The starting design is a 64-residue minibinder whose two helices lie against an SRPBCC family protein.

Target: MGQQLPHLQISRLCKAMPEAVYDLLADLQSHLEWAGVRQTRDFHLASLEAPPGPAAVGTTFSSTGVIPMSRRRWSDRSTVSVADRPLKFEITTQARAGERNPMTAVYRHTYEISPAAGGSRVTYSLTQLSITNPMLRWALPGLGRMTWLMTPTYAGRGLRNLLALAEERDSPTLAVRPSSVVAGSPIHTEEM

Starting design: SKEERLREMRAILKSWEKNFKKLEKVYNKLKKEGKASPALRELYRSSKENIALAKFWIEMVEEL

Predicted starting complex, target first:
């Protein structure tokens, strides 16, 4: 309904300093590394086209992703709406899945970063601004709700991956790496 | 909670499967008669795909 926008908020502690976390967020190329999840059972980024260097308000970028169990891909067009180093980074994303009668959605991703003991507290907020399904409304009642019920799983994994990467770059001698391969390699393999 | 999340997801999926049984019946009849429009074919295909995806999503949540 128009009165309530779905909103999800997840907060985690991170050993990296706020500037390290922010600088990863503003480095749009790194999004393929931490948001291109290695598990093939999730939605994950497959490609990303973004300008180099720190993103600023108004910077646009695009990406594609894999929908598990589907021949379809989603595509995103994103715009940076807040770039307040090191405190806040925000993007608005227009997502499309499907070719002829696509499900479309607009999401707002907000990262708020504050100092905390030994590093940072990072709070990720996701707001579903709209979602449409023009041909499936009658066949699939509650599609928007179903999609929203899955969102915490994807958001939590993405945040953990971001923070793990920030910690590795900010304090490499103390980090336990889950893999010896640096994340973000173009040869990364995803499995289901 | 995880259990409430799953219960709601399963309820939604059940409604989709109920609707799909009806859609599949109509689709198969019209397809056999050569009368399945492109719009009907896409509705059938998309519905089937979304049901499979919802089942996959439920499996993922169950494993958390």

Binder M9, I12, W16 and W57 gather around target M146, on a largely nonpolar helical surface. The binder's second helix also reaches the target loop around P68 and R72. All structures here are computed, and each effect on binding is a judgment of a predicted interface rather than a measurement.

Each trial alters the template, the best design so far. Mutated residues belong to the binder, and their contact partners to the target.

Q: Trial 1 makes I to E at position 12, L to W at 53, A to W at 54 and V to D at 61. I12 rests on R145 and M146, L53 on F43, I67 and P68, and A54 on M146, while V61 grazes M150 and T153. How does this compare with the template?

A: It probably underperforms by a wide margin, and no reliable binding arrangement emerges. Charges and bulky rings may disrupt the close nonpolar fit, though no single mutation can be blamed.

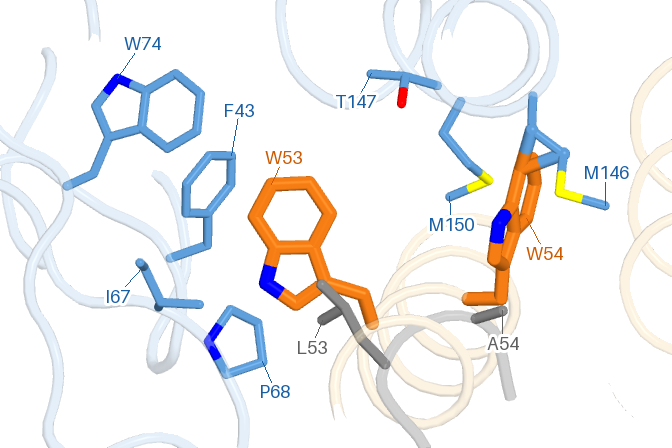
L to W at position 53 and A to W at 54 near target F43, P68 and M146, with old side chains gray, new ones orange and target residues blue. Only one of the repeated predictions is pictured each time, with dashes for its possible hydrogen bonds; the text counts only contacts that most of the models share.

Q: Trial 2 makes E to K at position 8 and E to M at 49. E8 touches L149 and forms a salt bridge with R145, and E49 hydrogen-bonds to S70. Does this strengthen, weaken or preserve binding?

A: Preserves it, by this estimate. K8 keeps only L149, and M49 leans on R72. The lost polar contacts appear dispensable here.

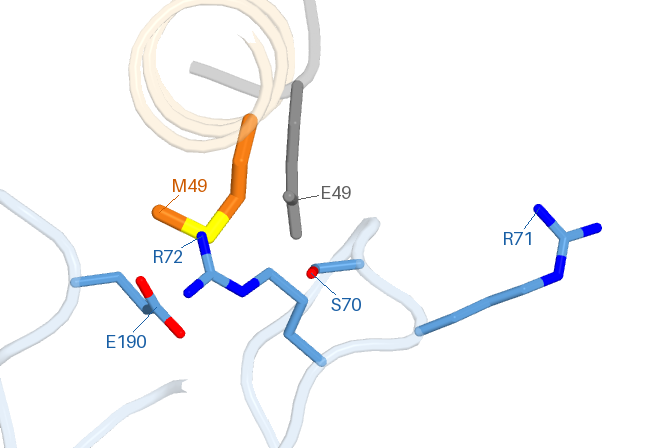
E to M at position 49, with target S70, R71 and R72.

Q: Trial 3 makes R to E at position 5, E to F at 8, W to Y at 16 and E to A at 42. R5 hydrogen-bonds to L149's backbone and T153, E8 pairs with R145, and E42 with R72. W16 lies against L140, P141, L143 and M146 and hydrogen-bonds to P141's backbone. Does binding drop?

A: Yes, predicted binding drops sharply, leaving no trustworthy placement. Tyrosine may not reproduce tryptophan's broad packing and hydrogen bond, but the other mutations could also contribute.

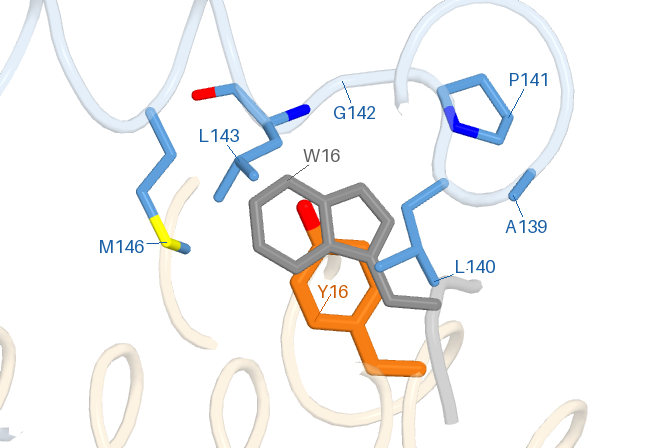
W to Y at position 16, with target L140, P141, L143 and M146.

Q: Trial 4 makes S to F at position 46, E to S at 49, F to W at 56 and M to Y at 60. S46 brushes L136, E49 bonds to S70, F56 covers P68 and M69, and M60 meets M150. How does this variant compare?

A: It probably matches the template. F46 reaches A97, M103, L136 and L140, W56 touches D42 and P68, and Y60 hydrogen-bonds to R157. S49 nearly loses S70 and binder L43 leaves L136, so gains may offset losses.

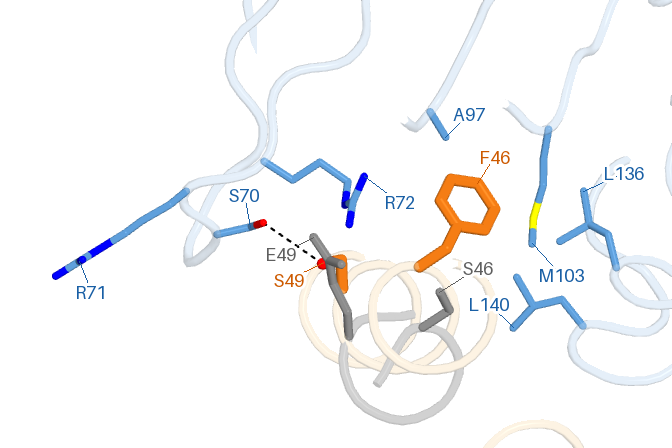
S to F at position 46 and E to S at 49, with target S70, M103, L136 and L140.

Q: Trial 5 makes E to K at positions 8 and 42, S to D at 15 and R to K at 45. The glutamates pair with R145 and R72, while S15 skims P141 and R45 skims R72. What is the likely effect on binding?

A: It weakens, by this estimate. Both salt bridges vanish, K42 bonds to R100's backbone, and D15 and K45 find no lasting partner. Reversing both charges beside target arginines may be too costly.

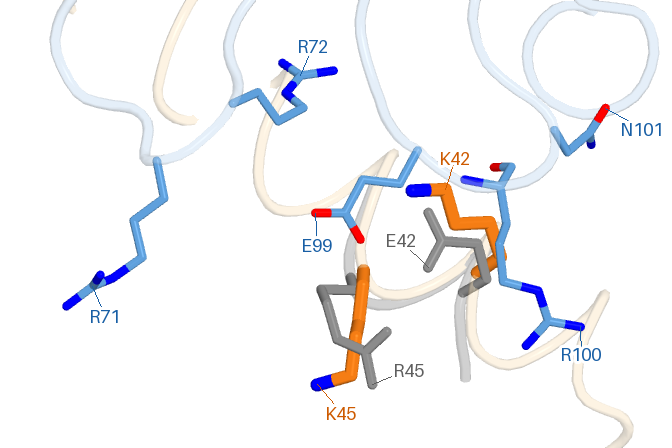
E to K at position 42 and R to K at 45, with target R71, R72 and R100.

Q: Trial 6 makes N to W at position 19 and S to M at 47. N19 hydrogen-bonds to A139's backbone, and S47 lightly touches L136, A139 and L140. Does binding drop?

A: No, it is predicted to hold steady. W19 keeps the bond and adds W138, and M47 settles on A139 and L140. Lost packing elsewhere, including binder W16 against P141, may cancel the benefit.

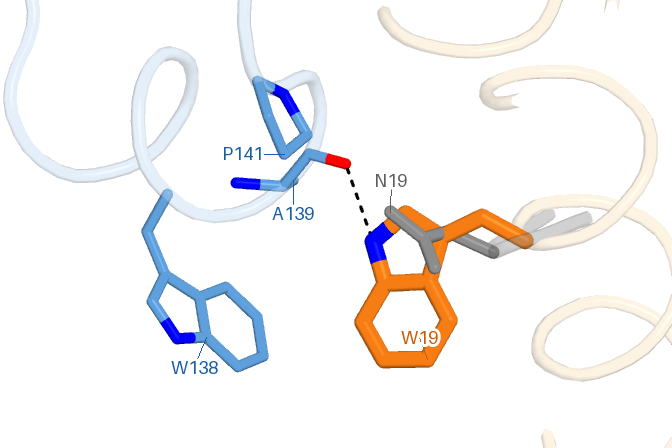
N to W at position 19, with target W138, A139 and P141.

Q: Trial 7 makes E to Q at position 17, which has no regular partner, and F to K at 56, which covers P68 and M69. How does it compare?

A: It probably equals the template. Q17 remains unpartnered, K56 retains M69, and binder M60 joins it there. Position 56 apparently needs no ring.

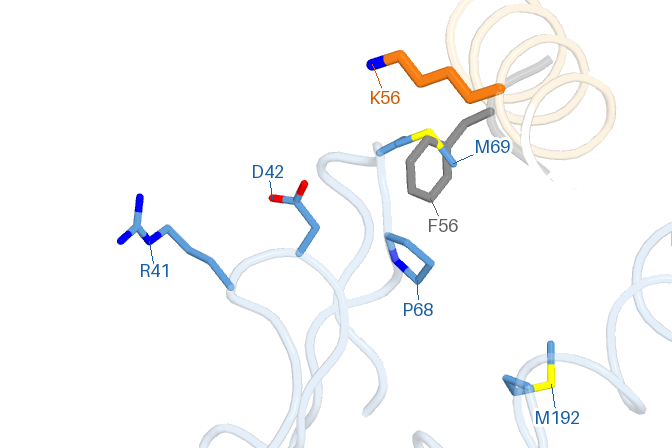
F to K at position 56, with target D42, P68 and M69.

Q: Trial 8 makes R to M at position 5, E to V at 8, I to L at 12 and M to Y at 60. R5 bonds to L149 and T153, E8 pairs with R145, I12 contacts R145 and M146, and M60 meets M150. Is binding strengthened, weakened or preserved?

A: Weakened, by this estimate. M5 and V8 still pack but lose the polar links, L12 keeps only M146, and Y60 bonds to D42. Since Y60 was tolerated in trial 4, the first helix's looser hold is the likelier cause.

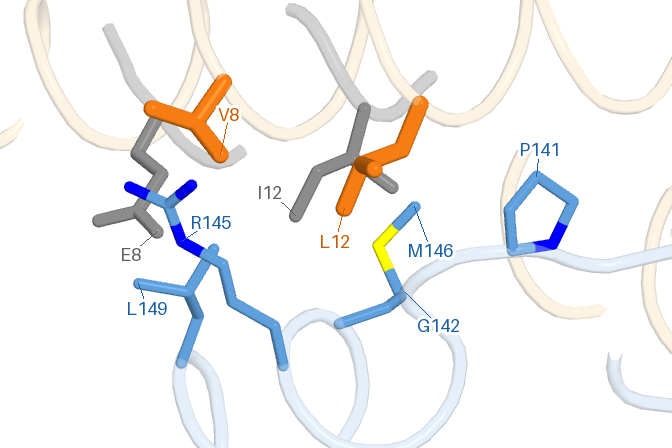
I to L at position 12 and E to V at 8, with target R145, M146 and L149.

Q: Trial 9 makes R to A at position 5, S to L at 46, E to Y at 49 and W to Y at 57. R5 bonds to L149 and T153, S46 brushes L136, E49 bonds to S70, and W57 spans F43, M146, T147 and M150. Does binding drop?

A: No, it holds steady in the prediction. A5 nearly lets go and Y57 keeps only M150. Compensation may come from L46 on L136 and from Y49, which touches I67 and S70 and bonds to P68's backbone.

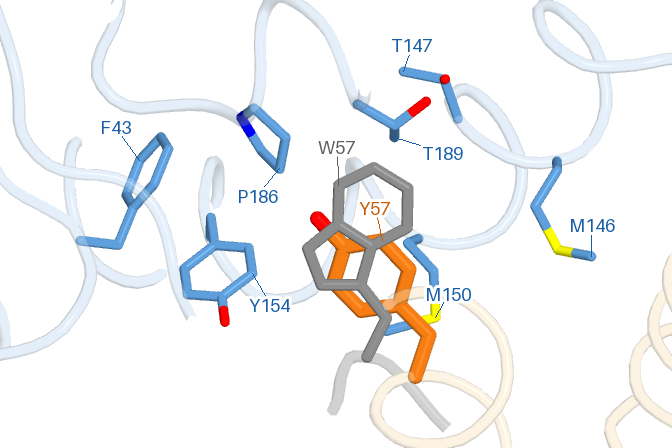
W to Y at position 57, with target F43, M146, T147 and M150.

Q: Trial 10 makes only E to K at position 42, where glutamate pairs with R72. How does it compare?

A: It probably matches the template. K42 merely grazes N101, so this salt bridge seems expendable, and its loss alone cannot explain trial 5.

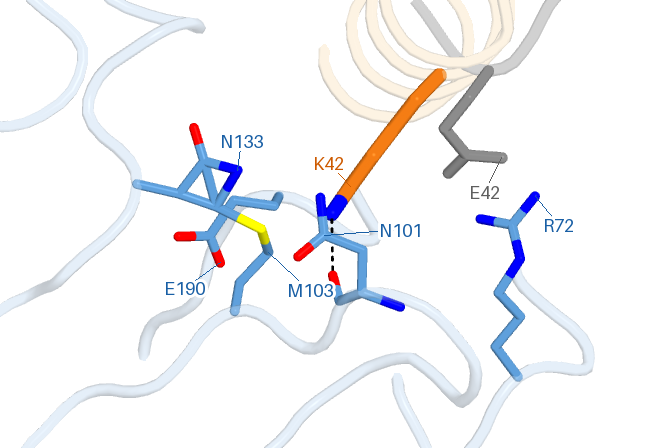
E to K at position 42, with target R72 and N101.

Q: Trial 11 makes only S to T at position 46, where serine brushes L136. What is the likely effect on binding?

A: It strengthens, by this estimate, and this variant becomes the template. T46 packs against L136, and binder E42 now hydrogen-bonds to the backbones of E99 and R100. The added methyl group may seat the helix better against that loop.

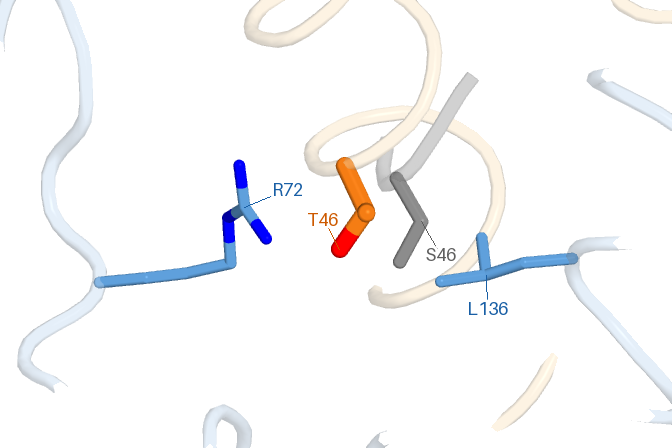
S to T at position 46, with target R72 and L136.

Q: Trial 12 makes R to K at position 5, R to F at 45, S to T at 47 and E to D at 49. R5 bonds to L149 and T153, R45 sits near the like-charged R71, S47 skims A139 and L140, and E49 engages S70 and R72. Does binding drop?

A: No, predicted binding climbs, and all four mutations enter the template. K5 keeps L149, D49 touches S70, T47 packs on A139 and L140, and F45 has no stable partner. Relieved repulsion and snugger packing are plausible reasons, though neither is isolated.

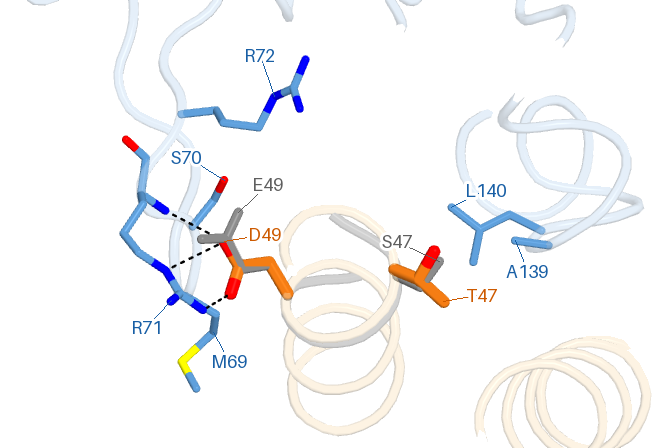
E to D at position 49 and S to T at 47, with target S70, R72, A139 and L140.

Q: Trial 13 makes E to G at position 8, P to D at 38, E to Q at 42 and A to D at 52. E8 pairs with R145, P38 rests on R100, E42 bonds to the backbone from E99 to N101, and A52 touches M69. How does it compare?

A: It probably falls far below the template. G8 keeps only faint contact, and D38 and D52 lose theirs. Q42 shifts to P102, M103, T132 and N133, and binder A39 loses its backbone bond to N101, suggesting a disrupted hold on the loop.

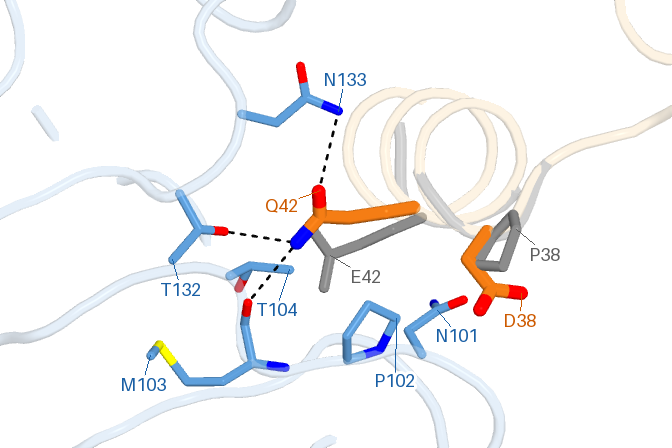
E to Q at position 42 and P to D at 38 near target N101, P102 and M103, with the old binder overlaid on the new pose.

Q: Trial 14 makes E to S at position 42, which holds the E99 to N101 loop, and F to M at 45, which lacks a partner. Is binding strengthened, weakened or preserved?

A: Greatly weakened, by this estimate. M45 meets R72, S42 moves to P102 and M103, and binder A39 again loses N101. Although replaceable in trial 10, glutamate seems important now that it grips this loop.

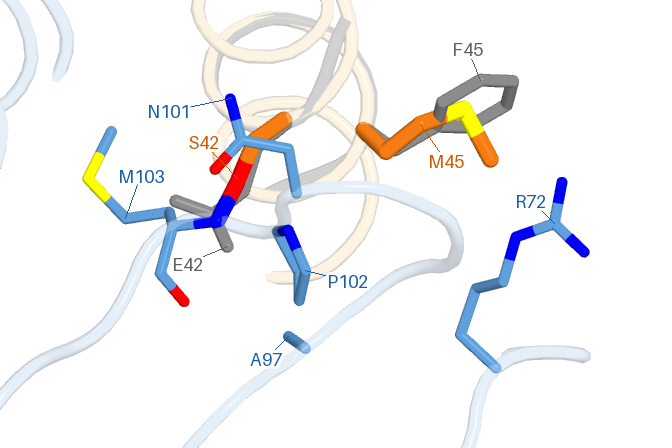
E to S at position 42 and F to M at 45 near target R72, P102 and M103, with the old binder overlaid on the new pose.

Q: Trial 15 makes only A to S at position 39, whose backbone bonds to N101. Does binding drop?

A: No, it is expected to hold steady, and the template stays. S39 adds a side-chain hydrogen bond to N101, perhaps worth little because water competes for it.

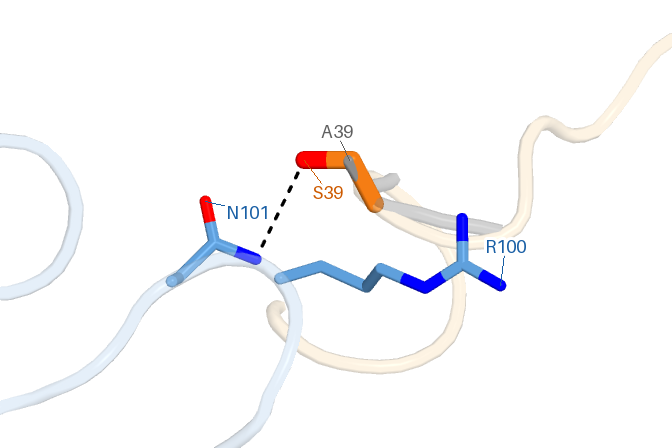
A to S at position 39, with target R100 and N101.

Q: Trial 16 makes A to S at position 39, again beside N101, with E to K at 59, which has no lasting target contact. How does it compare?

A: It probably outperforms the template, and both mutations are kept. S39 bonds as before. Comparison with trial 15 points to K59, alone or together with S39, but it has no steady partner, so contacts do not explain the gain.

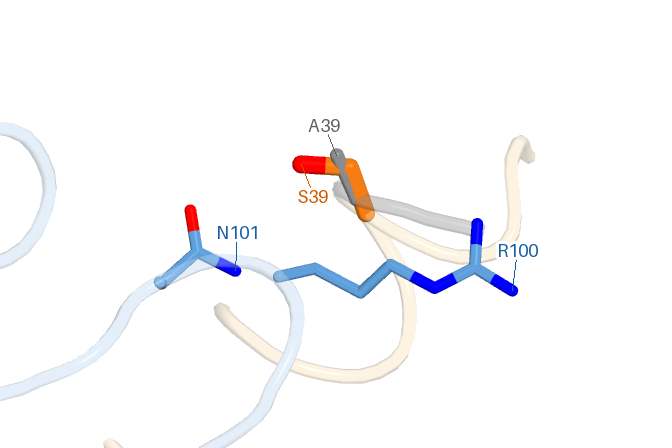
A to S at position 39, with target R100 and N101.

Trial 16 gives the best design overall, combining its mutations with those of trials 11 and 12. It has a confidently modelled interface and is predicted to bind far better than the start.

Final design: SKEEKLREMRAILKSWEKNFKKLEKVYNKLKKEGKASPSLRELYFTTKDNIALAKFWIKMVEEL

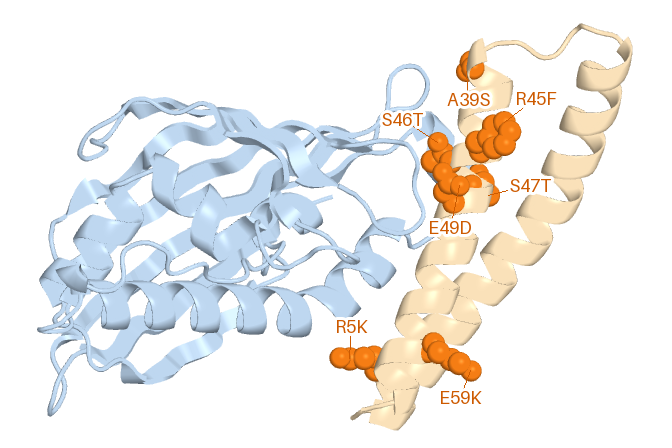
The final complex, with the target pale blue, the binder pale orange and side chains that differ from the start as orange spheres.

The predictions favor a nonpolar core of binder M9, I12, W16, A54 and W57 around target M146, with binder L53 on the P68 loop. They favor threonine at binder position 46 against target L136 and, less certainly, at 47 against A139 and L140. With those in place, glutamate at 42 appears to anchor the target's E99 to N101 loop. The best design also has lysine at 59 and no positive charge at 45, near target R71, while binder positions 49, 56 and 60 tolerate variety.

The results, mostly from combined mutations, argue against putting charges or extra bulk into the core, replacing binder W16, stripping polar contacts from positions 5 and 8 together, or changing E42 once it holds the loop.